Q: How does a small protein hold on to a surface crowded with negative charge? This site on a nuclease inhibitor from Deinococcus is largely helical, with tyrosines set among many aspartates.

The target: MTPPPPIGIQPAPDDLARFAEAAGVTPLTLDLTRVDGRAELMSALARDLRLPAYFGRNWDALYDLLTDPDATPPAALHLLGWPDFQARHPQLAQALHDTLTDAQTSNAETGRALWVLA

The starting minibinder: MEEELRRIVEYLKRLREREEVDKEELFSIFDYIVFNKVDEIEDLDLALDIIYQPRRLFDKFKLSKDPRYREYMSILKARVEELFERRQARQ

Predicted structure:
């Protein structure tokens, strides 16, 4: 049984796969390095988090799927390129951060781990 | 018919902004949607907008351990999936 992850973005480990194995979660990488706008962000989320095809491409839809054990596994989610993305798109970065931390809080209350790493 | 549900969704969104909620009102609203109206929902976008509400509300007000929540989510998810498959079949 893995202790619940801290709420908020934690430093990414050198080896995500090894970290995820030790934590008993699925390693996922959200590649933000080439994301330039909301539509590309929603596409990257759908692709990299392997969201179902009916993903509504909005923040409530993301929250719903991240808190649904039938849709997403317990995970270690690495935000690749986060500091640059924050600088390029501060409002989108804030919305993503808020949604991920809300989902972390909800998952913790049901015993599901969601790590957010950058 | 769906206009009524859209008004209910807007009310539920306003409840998400409150510090407190009448628990019995919340369960009554979802009893109504899930057991009286769900089979009448034909618009996938409306069904999606509806299913987002209990997740947010029940998490916020710490009601997600109530077994009625799981039942609501199961039924709403089934309807969303059904409507999505119908949309795909028409393409």

A: Carboxylates are costly to pull out of water, so a binder generally has to compensate with opposite charges or hydrogen bonds. Every structure and binding change discussed here is a computed prediction, not an observation.

Q: With the starting binder as the baseline, what does the substitution Y52Q in its helix 3 do?

A: It is predicted to destabilize the complex greatly. Binder Tyr52 lies against target Asp60, Ala61 and Asp64, and glutamine probably cannot replace that broad ring. The variant has no reliable pose, so its contacts are unknown.

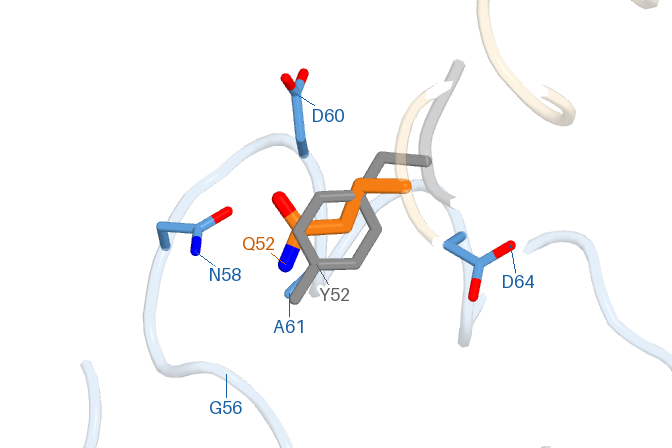
Y52Q near target Asp60, Ala61 and Asp64, with the old side chain gray, the new one orange and target residues blue. Each close-up shows one of several predicted models, with close polar atoms joined by dashes; the description keeps to bonds found in a majority of the models.

Q: And R56K, in the same helix?

A: The modelled interaction gets much weaker. Binder Arg56 bridges target Asp60 and Asp102 while resting on Tyr63. Lysine keeps the charge but yields no dependable pose, suggesting that arginine's reach and flat, forked tip matter.

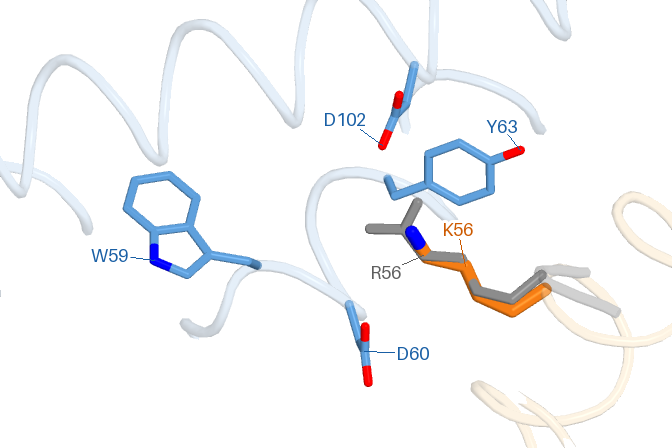
R56K beside target Asp60, Tyr63 and Asp102.

Q: What about R16Y in helix 1 with E81M in helix 4?

A: Together they are predicted to destabilize the complex severely. Binder Arg16 pairs with target Asp60, whereas binder Glu81 only grazes target Tyr54. Losing the salt bridge is a plausible cause, though the new arrangement is uncertain.

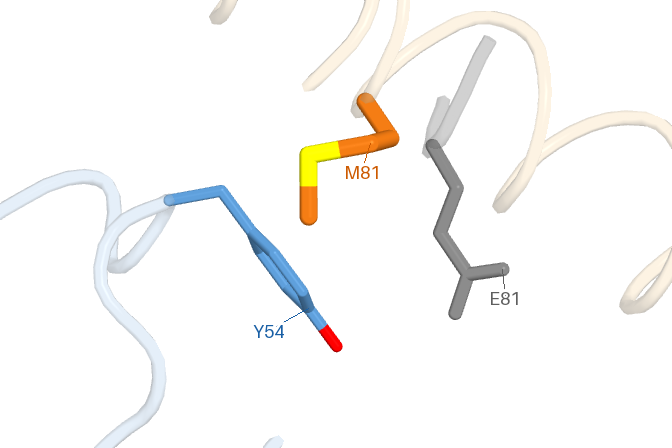
E81M beside target Tyr54.

Q: Suppose a step combines L5A in helix 1, E20I in a loop and P67E in helix 4?

A: The modelled interaction becomes far weaker, with no trustworthy pose. None of the original residues steadily touches the target, so contacts do not explain this.

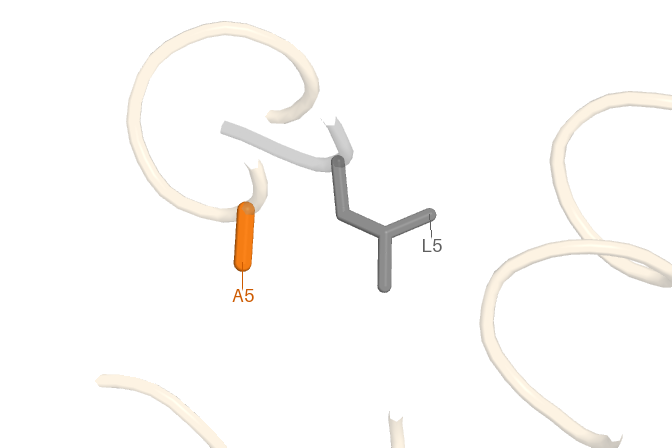
L5A, with no target residue close enough to draw.

Q: How does R16D fare alone?

A: A large destabilization is predicted. The binder cannot be placed reliably, but aspartate would replace the attraction to target Asp60 with likely repulsion.

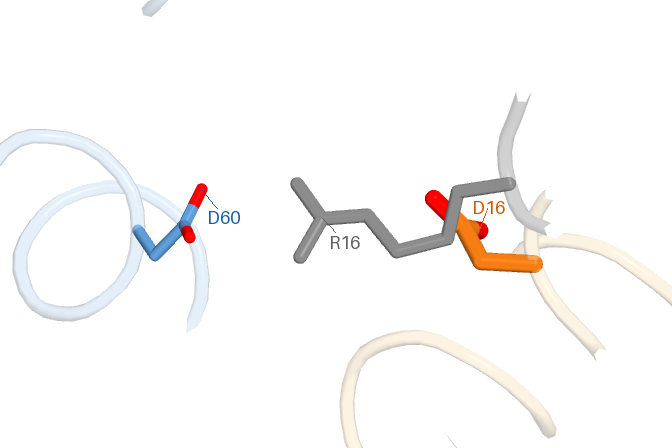
R16D beside target Asp60.

Q: And K65N in a loop, with L76A in helix 4?

A: The modelled interaction weakens sharply, leaving the pose unresolved. Binder Lys65 only brushes target Glu109, and binder Leu76 has no lasting target contact, so the interface offers little explanation.

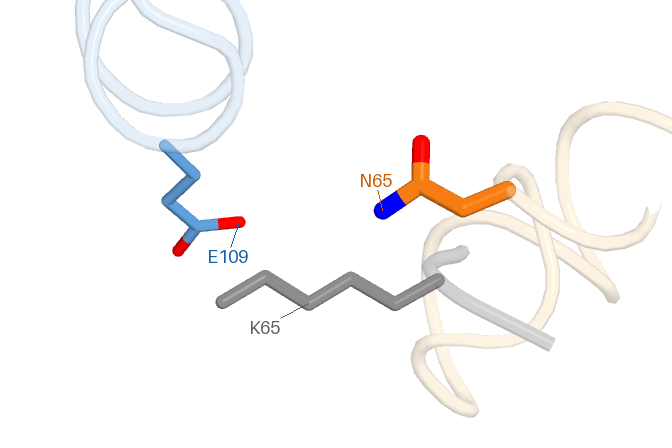
K65N near target Glu109.

Q: What follows from Y52N with F84Y in helix 4?

A: This pair is predicted to destabilize the complex greatly. Asparagine removes the binder's Tyr52 ring, while tyrosine adds a hydroxyl where binder Phe84 meets target Ala53 and Tyr54. Ring loss would fit Y52Q, but there is no firm pose to support that reading.

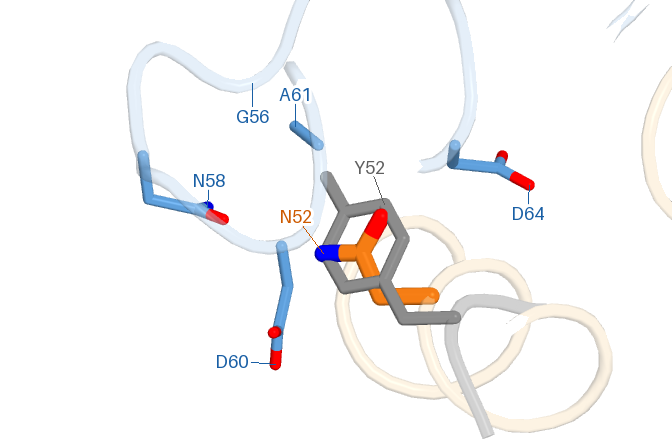
Y52N near target Asp60, Ala61 and Asp64.

Q: What of R55T in helix 3 with V80L in helix 4?

A: The modelled interaction gets much weaker, and the placement is uncertain. Binder Arg55 lies along target Tyr63, hydrogen-bonds to Thr67 and the backbone, and forms salt bridges with Asp64 and Asp68. Short, neutral threonine is unlikely to do all that, although altering binder Val80, against target Tyr54, may also contribute.

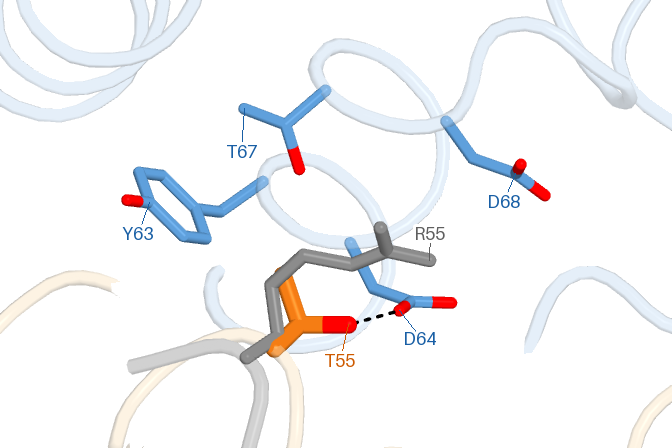
R55T among target Tyr63, Asp64, Thr67 and Asp68.

Q: And R56E?

A: It is predicted to destabilize the complex severely. No credible pose emerges, presumably because glutamate brings negative charge to target Asp60 and Asp102, which arginine bridges.

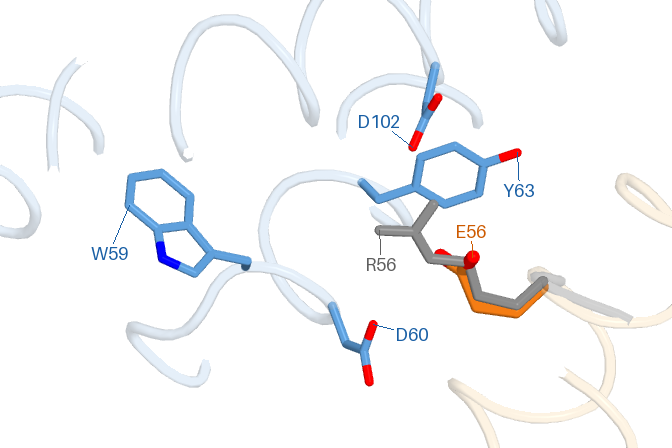
R56E laid onto the baseline pose, near target Asp60, Tyr63 and Asp102.

Q: How about L48I and Y52L in helix 3, plus K77N in helix 4?

A: The modelled interaction is far weaker, with no settled geometry. The binder loses its Tyr52 ring and the Lys77 charge that pairs with target Asp68 and Asp70, while its Leu48 only skims target Tyr54 to begin with. The effects cannot be separated.

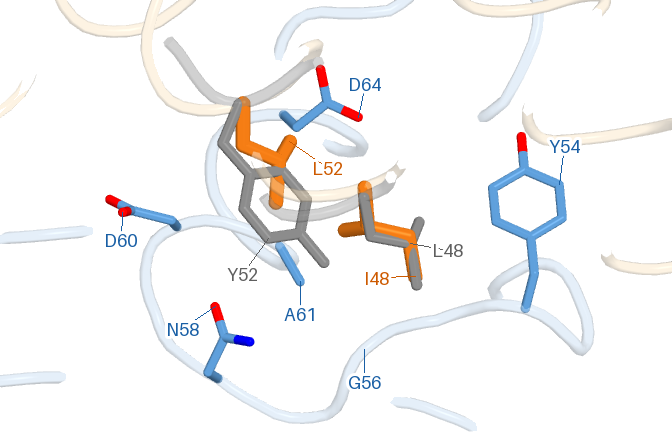
Y52L and L48I laid onto the baseline pose, near target Tyr54, Asp60, Ala61 and Asp64.

Q: What does R16H with F84S do?

A: Predicted stability falls steeply, and the pose is unclear. Mostly neutral histidine is probably a poor partner for target Asp60, and serine offers little surface to target Ala53 and Tyr54, but neither is tested alone.

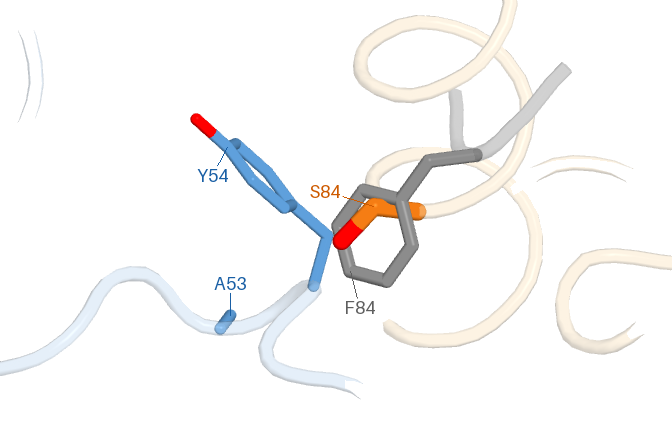
F84S beside target Ala53 and Tyr54.

Q: And R16H with Y52E?

A: The modelled interaction gets much weaker. There is no reliable structure, but removing a positive charge and adding a negative one, both near target Asp60, probably suits this acidic patch badly.

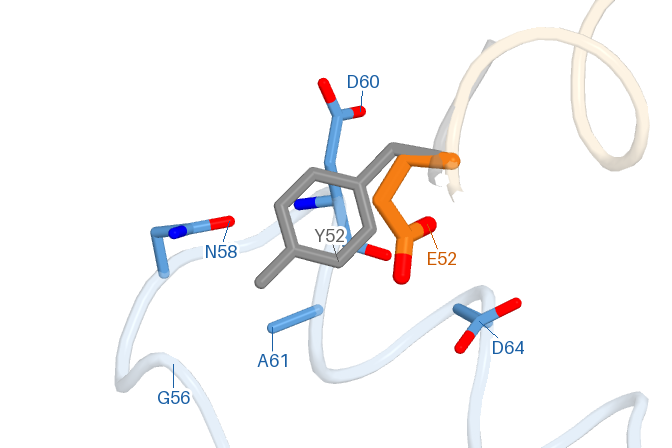
Y52E laid onto the baseline pose, near target Asp60, Ala61 and Asp64.

Q: What about I51M in helix 3 with Y69F in helix 4?

A: They are predicted to stabilize the complex greatly, and both enter the baseline. Binder Met51 only grazes target Asp64, as isoleucine does, and neither ring at binder position 69 steadily touches the target. The contacts leave this gain unexplained.

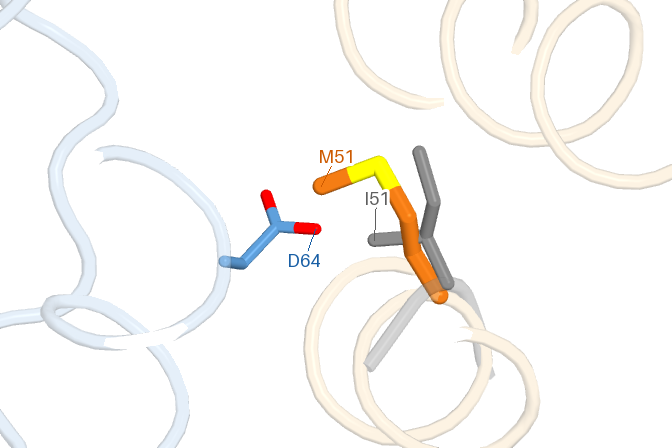
I51M near target Asp64.

Q: How do K23E in helix 2, M51K and F84Y fare together?

A: The modelled interaction gets stronger, so all three carry forward. Binder Lys51 gains a salt bridge with target Asp64, a plausible contributor that this step does not isolate. Binder Tyr84 keeps phenylalanine's packing against target Ala53 and Tyr54, and position 23 still has no steady partner. Meanwhile, binder Arg55 stops packing against target Asp68.

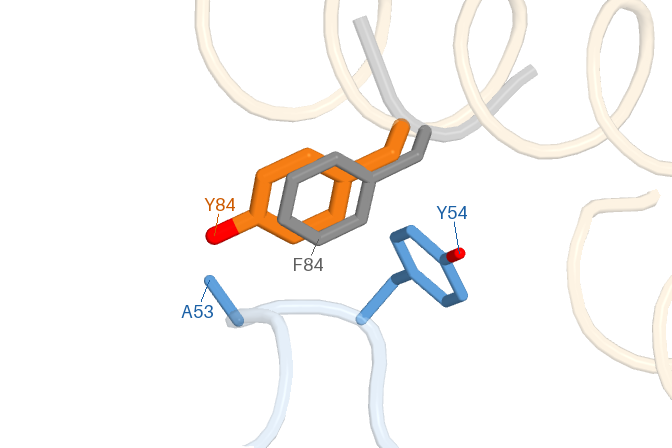
F84Y beside target Ala53 and Tyr54.

Q: And D49S in helix 3, with Y52N and E81R?

A: This step is predicted to destabilize the complex greatly, so the baseline stands. Binder Asn52 still meets target Asp60 and Ala61 but loses tyrosine's contact with Asp64. Binder position 49 has no steady contact either way, and Arg81 loses glutamate's faint touch on target Tyr54. Blaming the missing ring fits the other Tyr52 replacements, but remains an inference.

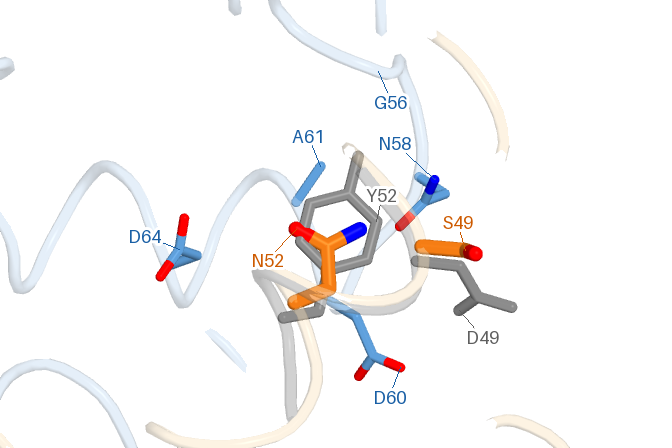
Y52N and D49S, with target Asp60, Ala61 and Asp64.

Q: What does Y84A do alone?

A: The modelled interaction is about unchanged, and the baseline keeps Tyr84. Alanine loses target Ala53 but still meets Tyr54, against which binder Leu48 now also settles, perhaps compensating. A ring seems dispensable here.

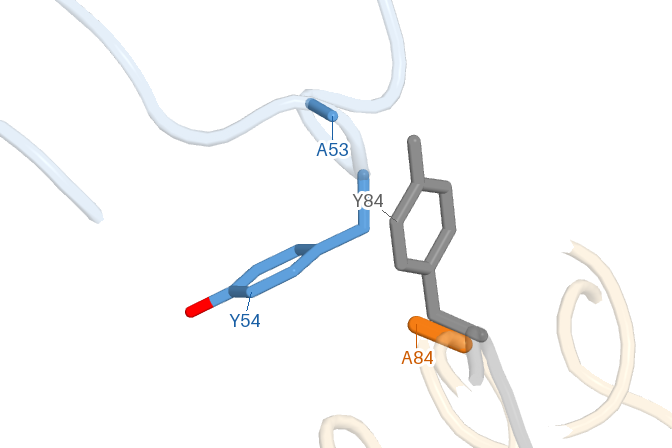
Y84A beside target Ala53 and Tyr54.

Q: What of V34F in helix 2, A47L in helix 3 and V80I?

A: They are predicted to destabilize the complex substantially and are not kept. Binder Ile80 rests on target Tyr54 as valine does, and the other positions make no steady target contact before or after. All three side chains grow, so crowding within the binder is possible, but the contacts show no cause.

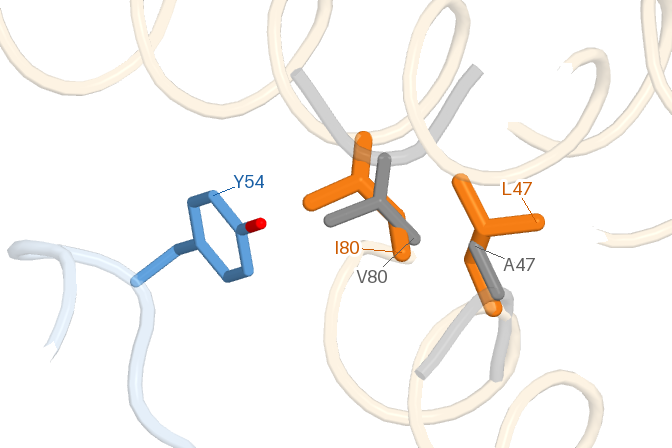
V80I and A47L, with target Tyr54.

Q: And P54A, in the binder's helix 3?

A: The modelled interaction gets stronger, making this the baseline. Neither proline nor alanine steadily touches the target, but alanine can donate the backbone hydrogen bond that proline cannot, which may steady the helix. Binder Arg55 regains packing against target Asp68, and binder Asp59 settles against target Tyr63 and is no longer close to the like-charged Glu109. Binder Lys77, however, loses its salt bridge with target Asp68.

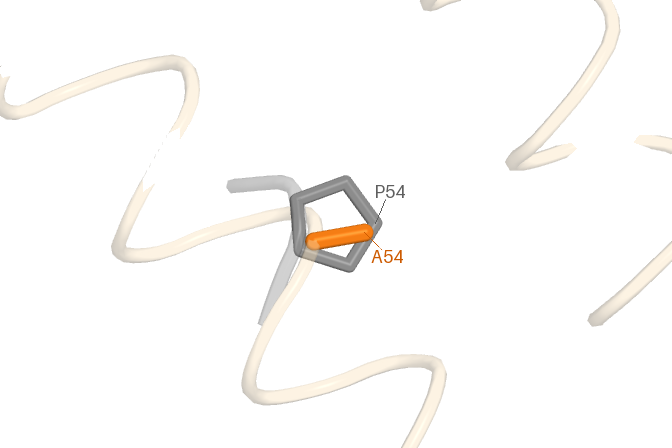
P54A, with no target residue close enough to draw.

Q: Which design comes out best overall?

A: The one carrying K23E, I51K, P54A, Y69F and F84Y, whose modelled interaction is far stronger than the starting binder's and whose interface is confidently predicted.

Its sequence: MEEELRRIVEYLKRLREREEVDEEELFSIFDYIVFNKVDEIEDLDLALDIKYQARRLFDKFKLSKDPRFREYMSILKARVEELYERRQARQ

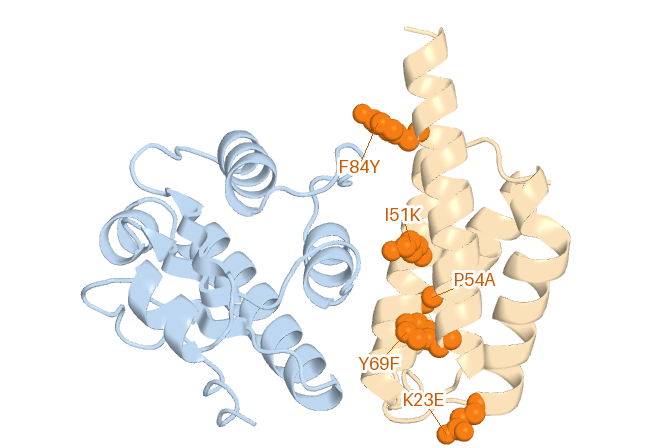
The whole final complex, with the target pale blue, the binder pale orange and side chains that differ from the start as orange spheres.

Q: So what does this target want from a binder?

A: The predictions favor positive charges arranged around an aromatic ring, mostly on helix 3. Binder Tyr52 covers target Asp60, Ala61 and Asp64; binder Arg55 engages target Asp64 and Thr67; and binder Arg56 spans target Asp60 and Asp102, where lysine is no substitute. Around them, binder Arg16, Lys51 and Lys62 pair with target Asp60, Asp64 and Glu109 respectively, while binder Asp59 hydrogen-bonds to target Tyr63 and Ser106. Binder Val80, Glu81 and Tyr84 supply packing for target Tyr54, though position 84 tolerates alanine.

They also favor alanine over proline at binder position 54. They argue against replacing Tyr52, putting acids at positions 16 or 56, or assuming that a binder residue without target contacts is free to change.